Researcher: A glutamate on a loop of the target sits against the nanobody's CDR2. The target is a PDZ domain-containing protein from an Acidobacteriota bacterium, with this sequence: MLTTGYVRHLWLGVGSTVNLADFPDLANALRLGTDRGLMIIETYQNSPASRAGLRGATDVVRVGRRRLPVGGDVILEFQGKAINSAQELASEIDHYKAGDKVTVTVLRGNRKIDIPVTLEEAPRQ

The starting nanobody, numbered sequentially rather than by an antibody scheme, is: QVQLQESGGGLVQPGGSLRLSCAASGSIARFHMIGWYRQPPGKQREWVATILNGGSKIYADSVKGRFAISRDNAKNTVYLQMNDLKPEDTAVYYCNAWSGNEESWGQGTQVTVSS

Modelled complex:
Amino acid sequence: MLTTGYVRHLWLGVGSTVNLADFPDLANALRLGTDRGLMIIETYQNSPASRAGLRGATDVVRVGRRRLPVGGDVILEFQGKAINSAQELASEIDHYKAGDKVTVTVLRGNRKIDIPVTLEEAPRQ
Amino acid sequence: QVQLQESGGGLVQPGGSLRLSCAASGSIARFHMIGWYRQPPGKQREWVATILNGGSKIYADSVKGRFAISRDNAKNTVYLQMNDLKPEDTAVYYCNAWSGNEESWGQGTQVTVSS
């Protein structure tokens, strides 16, 4: 994960997400304009994500036997690169430094929106 | 399996307030979602409010600004403060806890808002 001496533990402060690829029927059930991406469940307080106005879930729905929090922003791209997993997002963030401004592209409702975010070092606690 | 028991329901006039409690028989800290649903007379059960794993609180549009969910992990209890109650809030209110592989429901408590 981290390499010795060079890697800072950076973050967006996006907590848990729903990977839409893991729930093939969810996008249709929610009438989303995408079949992929990371739907945000919640953001951490006092984080790059919360300061930038990224949005978490607004509703809870039943999908089969599961209950899922839904309605959050769906992360589609980071710095113009398609994001298909939380691991891929974390890997892309590692190319940057604290204070860097990046663009996170999300689907919000039926609109694709570019959201500027300033990266920070993750809090140590 | 955790057992949930609701209390605090009753008859109240429009504009009034009630506080519902949901007491759990065990730790509620392990649930990814814990919250409230309601079933109005003759209608399907509907979602009301949830506390997410990270502590975020989310509400159905019909109750935003009027209802407030909270929890006390030390007492294994979840609360729903209901203010500015309206006749359409009349329902049986159920507590629900979900962890992805375990779901628990309470037996429900009746809330009736009537003049």

How do they meet?

Modeller: That glutamate is the target's E42, which hydrogen bonds with the binder's G54 and S56. Binder L52 lies against target I41, E42 and P69, and binder I58 against A57 and T58. On the target's strands, V60 meets binder M33, W47 and T50, while R67 forms a salt bridge with binder E103. All structures and changes in binding here are computed, not measured.

Researcher: With that design as the incumbent, what does G55K+N96Q do to the binder?

Modeller: It is predicted to be deleterious. Position 55 in CDR2 only grazes target E42, and position 96 in CDR3 only grazes R67, before and after. The longer side chains gain nothing, but the contacts don't explain the decline.

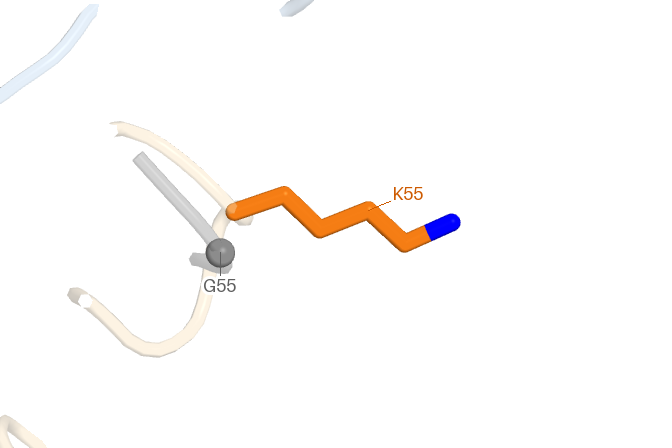
G55K, with no target residue near enough to draw; close-ups show old side chains in gray, new ones in orange and target residues in blue. In every panel, a dashed line is a polar contact in that particular model; the discussion ignores those that don't recur across predictions.

Researcher: What about I58Y+Y59N in CDR2?

Modeller: Predicted affinity decreases sharply. I58 normally rests on target A57 and T58, which Y59 just brushes, and the mutant has no reliable pose. A tyrosine may be too bulky at 58, though either replacement could be responsible.

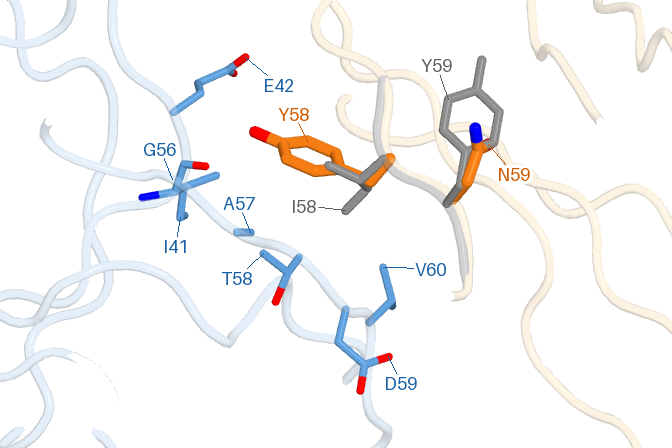
I58Y+Y59N overlaid on the incumbent's pose, near target E42, A57, T58 and V60.

Researcher: And S56I+Y59W?

Modeller: It comes out far behind in the prediction, with no convincing placement on the target. S56 hydrogen bonds to target E42 through both backbone and side chain, and isoleucine has no hydroxyl to offer. That is a plausible cause, but the larger ring at 59 could also matter.

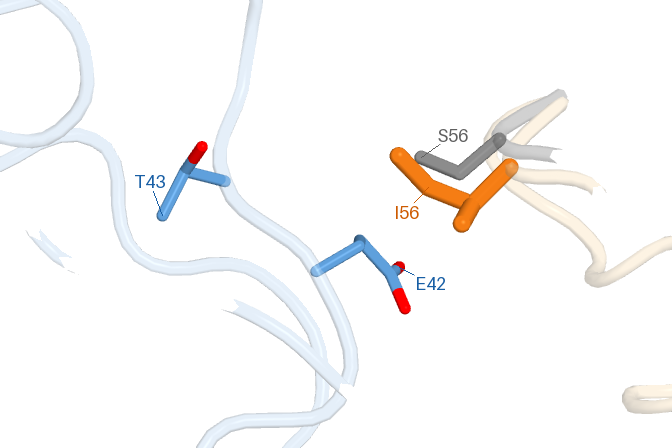
S56I beside target E42 and T43.

Researcher: How does S56K+W98Y fare?

Modeller: It is inferior by the score. K56 loses the serine's hydrogen bonds and only skims target E42, G56 and A57, so opposite charge alone yields no salt bridge. In CDR3, Y98 keeps the tryptophan's contact with target R66, adds packing on R67 and hydrogen bonds to its backbone. Binder E103 also settles against R67. I infer that the loss at E42 outweighs these gains.

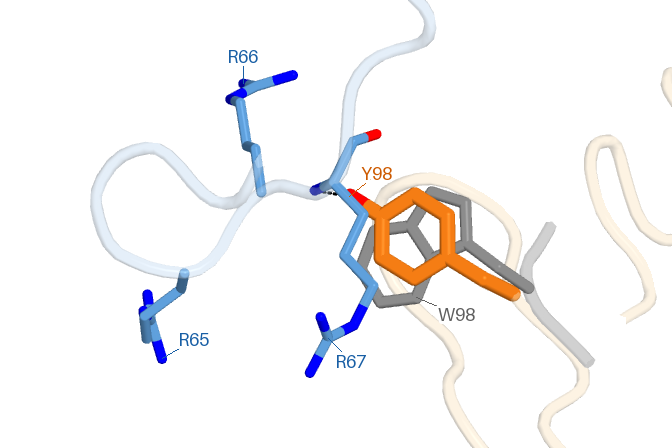
W98Y beside target R65, R66 and R67.

Researcher: What happens with W98D+E102G in CDR3?

Modeller: It is predicted to be neutral, so the incumbent stays. D98 gives up the tryptophan's packing on target R66 and has only a glancing contact with R67. Position 102 has no lasting contact either way. The large ring seems dispensable, unless the accompanying changes compensate for it.

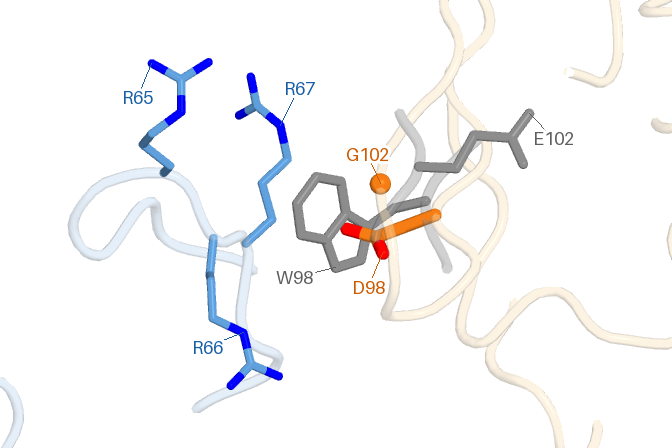
W98D+E102G with target R65, R66 and R67.

Researcher: And M33L+T50F?

Modeller: That is expected to hurt badly. M33 in CDR1 spans target V60, R67 and P69, whereas leucine reaches only R67. F50 in CDR2 hardly meets V60, on which threonine packs. In the framework, Y37 and W47 gain hydrogen bonds to target R67 and D59, but W105 loses R67. The new polar contacts apparently cannot make up for poorer packing around V60.

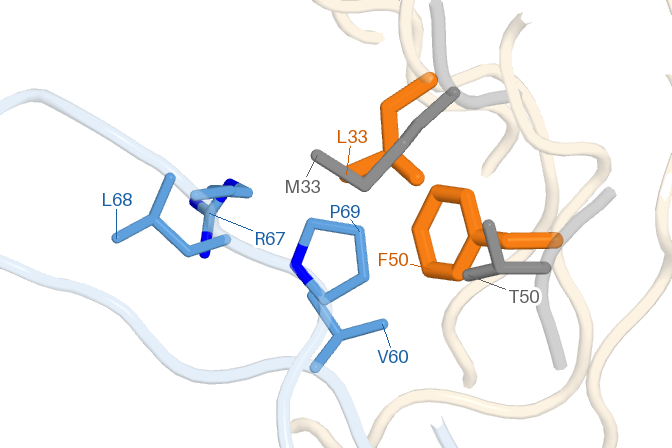
M33L+T50F with target V60, R67, L68 and P69.

Researcher: What does I58A+Y59W give?

Modeller: A large decrease in predicted affinity. The complex has no dependable pose. Alanine would remove most of the side chain covering target A57 and T58, but Y59W also appears in an earlier mutant that falls far behind, so I can't separate them.

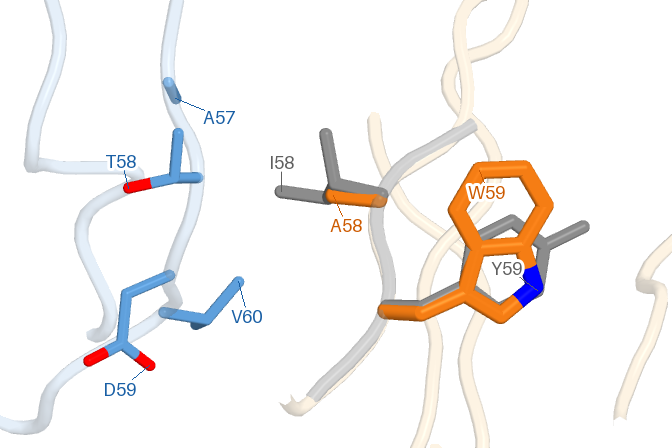
I58A+Y59W overlaid on the incumbent's pose, with target A57, T58, D59 and V60.

Researcher: How about L52Y+G54L in CDR2?

Modeller: It is far inferior by the score, and its position on the target is uncertain. L52 fits against target I41, E42 and P69, while the backbone of G54 bonds to E42. Both replacements add bulk, and either might crowd the loop.

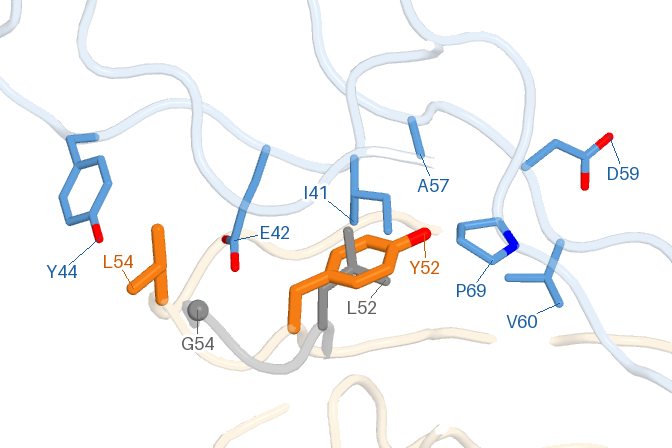
L52Y+G54L with target I41, E42, Y44 and P69.

Researcher: And L52G+I58L?

Modeller: It is predicted to be strongly deleterious, with no trustworthy pose. Glycine removes the whole side chain that covers target I41 and P69, while leucine merely shifts the branching beside A57 and T58. I suspect the more drastic change, though this pair doesn't isolate it.

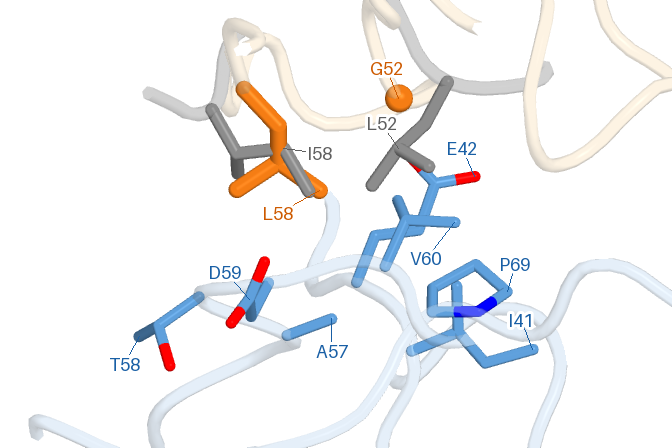
L52G+I58L with target I41, E42, A57, T58 and P69.

Researcher: What comes of H32E+N53G?

Modeller: Predicted affinity increases, and this mutant becomes the incumbent. N53 in CDR2 scarcely reaches target E42, but G53 hydrogen bonds to it through the backbone. Replacing asparagine may let the loop present that backbone better. Position 32 in CDR1 makes no steady contact as either residue, although a negative charge might suit the target's nearby arginines. Neither replacement can take sole credit.

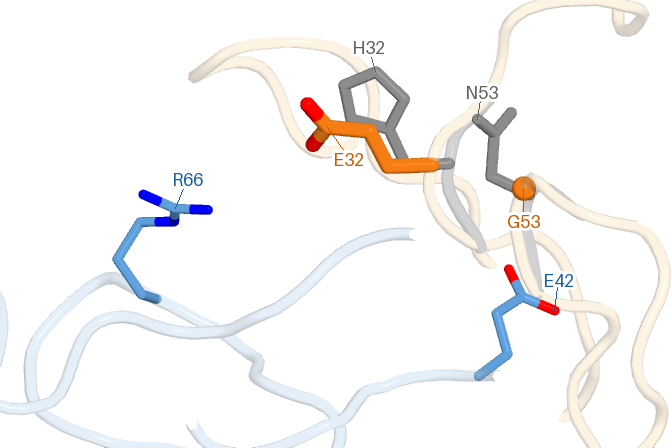
H32E+N53G with target E42 and R66.

Researcher: On that background, what does R30G+G54L do?

Modeller: It is predicted to be beneficial, giving a new incumbent that carries all four replacements. L54 keeps the backbone bond to target E42 and adds packing against E42 and Y44, whose aromatic ring suits a nonpolar partner. Binder T50 loses its packing on V60. Position 30 in CDR1 stays clear of the target, so leucine is the likelier contributor, though it isn't isolated. The earlier setback with G54L may therefore reflect L52Y or the different background.

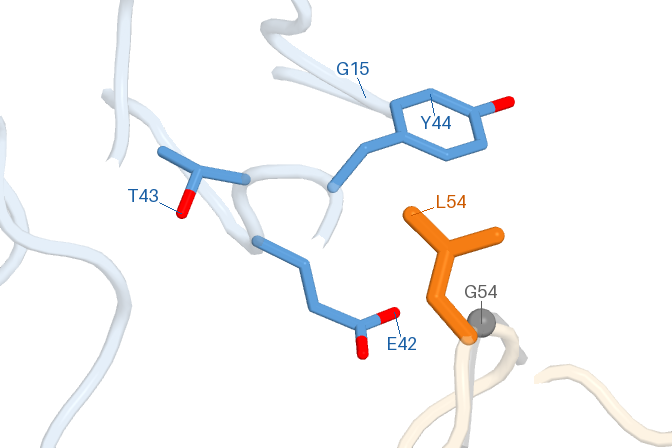
G54L with target G15, E42, T43 and Y44.

Researcher: How does L52R+Y59S compare?

Modeller: It comes out well behind in the prediction, and no credible pose emerges. Arginine puts a long, charged side chain where leucine meets the nonpolar I41 and P69 of the target, probably a poor trade even with E42 nearby. Losing the ring at 59, beside target T58, may add to the cost.

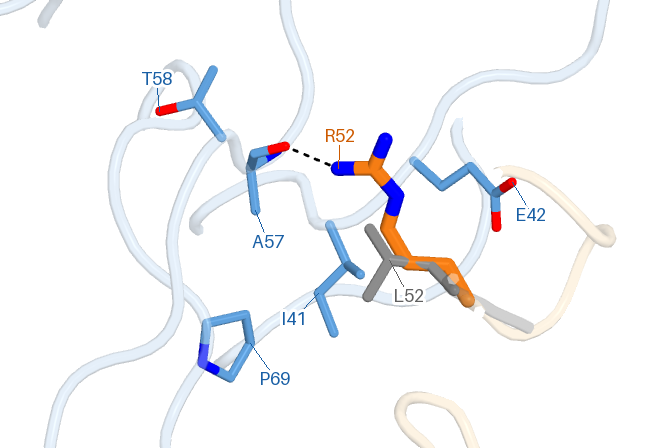
L52R with target I41, E42, A57, T58 and P69.

Researcher: And L52A+S56D?

Modeller: Predicted affinity decreases steeply, and the binding arrangement is unresolved. Alanine would cover less of target I41 and P69. Aspartate swaps a hydrogen bond donor for a negative charge right beside the acidic E42. Either could be enough.

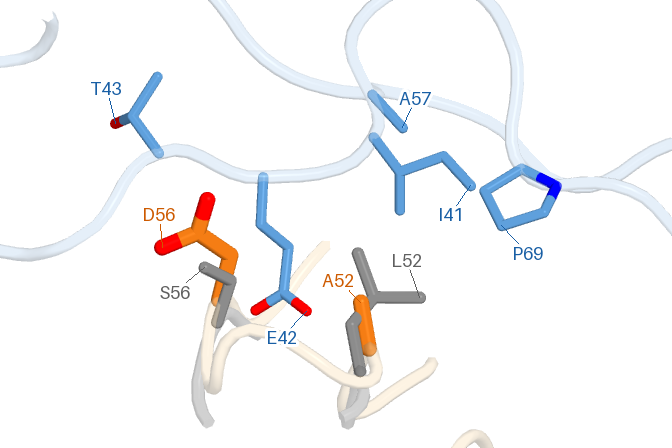
L52A+S56D overlaid on the incumbent's pose, with target I41, E42, T43 and P69.

Researcher: What about G53K+I58L?

Modeller: It comes out about level in the prediction, and isn't carried forward. K53 keeps the backbone bond to target E42, so that bond doesn't require glycine. L58 packs on A57 and T58 as isoleucine does. Binder T50 regains V60, while L52 loses I41. Leucine being tolerated at 58 here strengthens the suspicion that L52G causes the trouble in L52G+I58L.

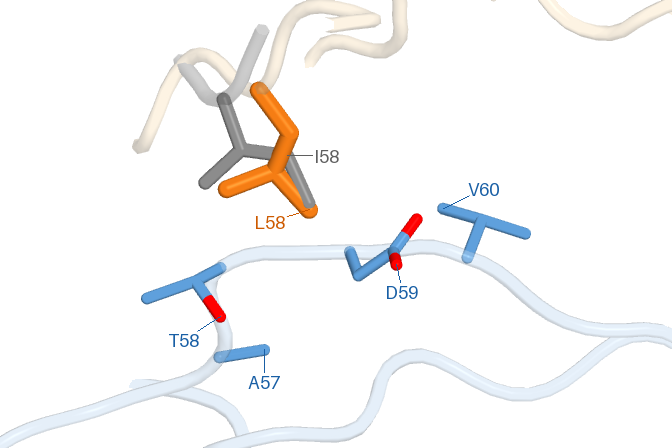
I58L with target A57, T58, D59 and V60.

Researcher: How does G55Y+N96A do?

Modeller: It is expected to hurt a great deal, leaving no well-defined pose. In this incumbent, the backbone of G55 also hydrogen bonds to target E42. Glycine can adopt turn geometries that other residues find costly, so tyrosine may distort the loop. N96 makes only marginal contact with R67, but could support the binder's own fold.

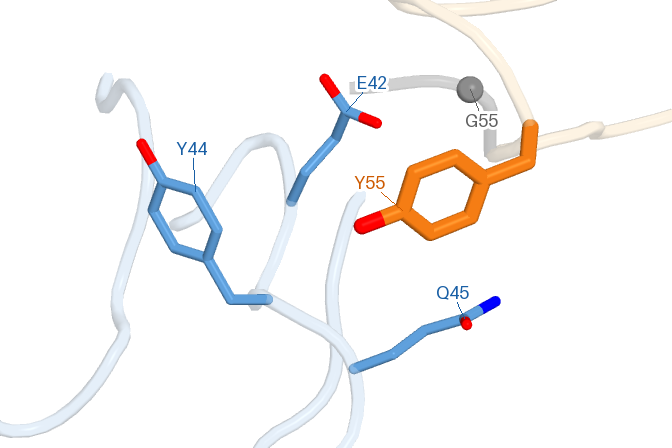
G55Y overlaid on the incumbent's pose, with target E42, Y44 and Q45.

Researcher: And G55Y+I58L?

Modeller: It is predicted to be highly deleterious, again without a reliable pose. Since L58 preserves the packing on target A57 and T58 in the neutral mutant, G55Y is the likely cause, perhaps by disturbing the backbone bond to E42. A preference for glycine here would also fit the earlier decline with G55K.

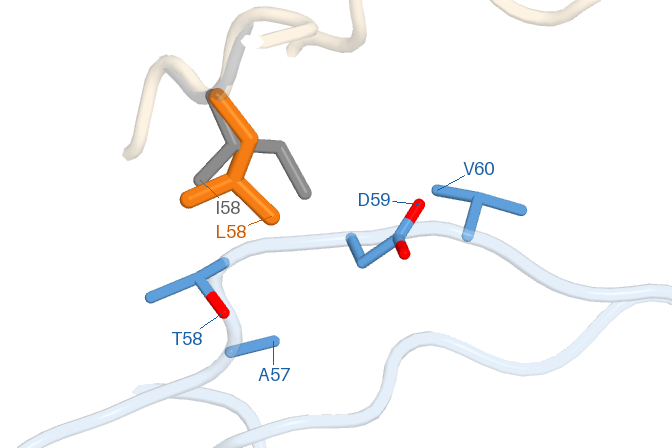
I58L overlaid on the incumbent's pose, with target A57, T58, D59 and V60.

Researcher: What does L52N+L54Y give?

Modeller: It falls far behind in the prediction, and the binder can't be placed with confidence. Asparagine is about leucine's size but polar, which probably suits target I41 and P69 poorly. Tyrosine at 54 may also fit less well against E42 and Y44, though its own effect is unknown.

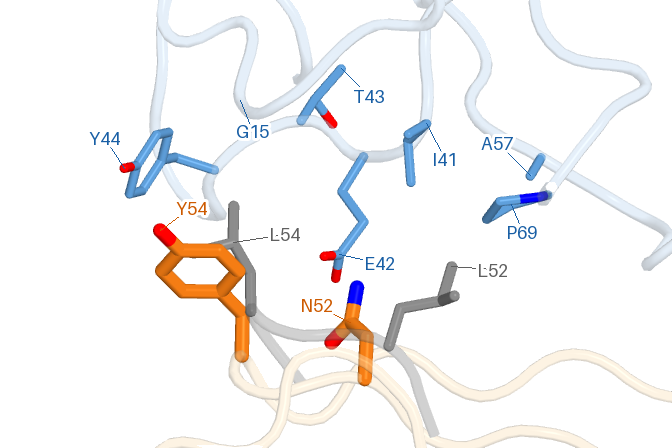
L52N+L54Y overlaid on the incumbent's pose, with target I41, E42, Y44 and P69.

Researcher: Which design is best overall?

Modeller: The one carrying R30G+H32E+N53G+G54L. Its predicted affinity is higher than the starting design's, and its interface is modelled with confidence. Its sequence is: QVQLQESGGGLVQPGGSLRLSCAASGSIAGFEMIGWYRQPPGKQREWVATILGLGSKIYADSVKGRFAISRDNAKNTVYLQMNDLKPEDTAVYYCNAWSGNEESWGQGTQVTVSS

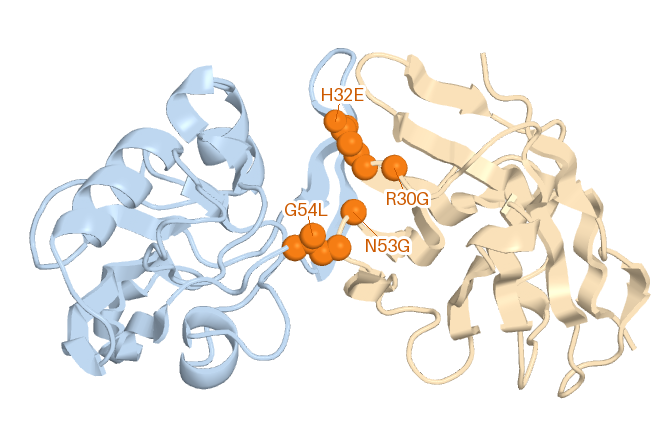
The final complex, with the target in pale blue, the binder in pale orange and side chains that differ from the start as orange spheres.

Researcher: So what does this target want from a binder?

Modeller: The predictions favor a CDR2 loop that cradles target E42 with backbone hydrogen bonds from binder positions 53 to 56. Glycine or lysine serves at 53, leucine at 54 reaches target Y44, glycine is preferred at 55, and serine at 56 adds a side-chain bond.

Around that polar centre, they favor medium-sized nonpolar side chains: leucine at 52 against target I41 and P69, isoleucine or leucine at 58 against A57 and T58, and methionine at 33 across V60, R67 and P69. Binder W47 covers target D59 and V60, and Y37, W105 and the acidic E103 surround R67, though these four are never varied. Position 98 appears more forgiving.

They disfavor bulk at 55, losing the serine at 56, and the smaller, polar or aromatic alternatives tried at 52. Mutants that alter Y59 or combine M33L+T50F also fare poorly. Because every replacement comes paired with another, these preferences for individual positions remain inferences.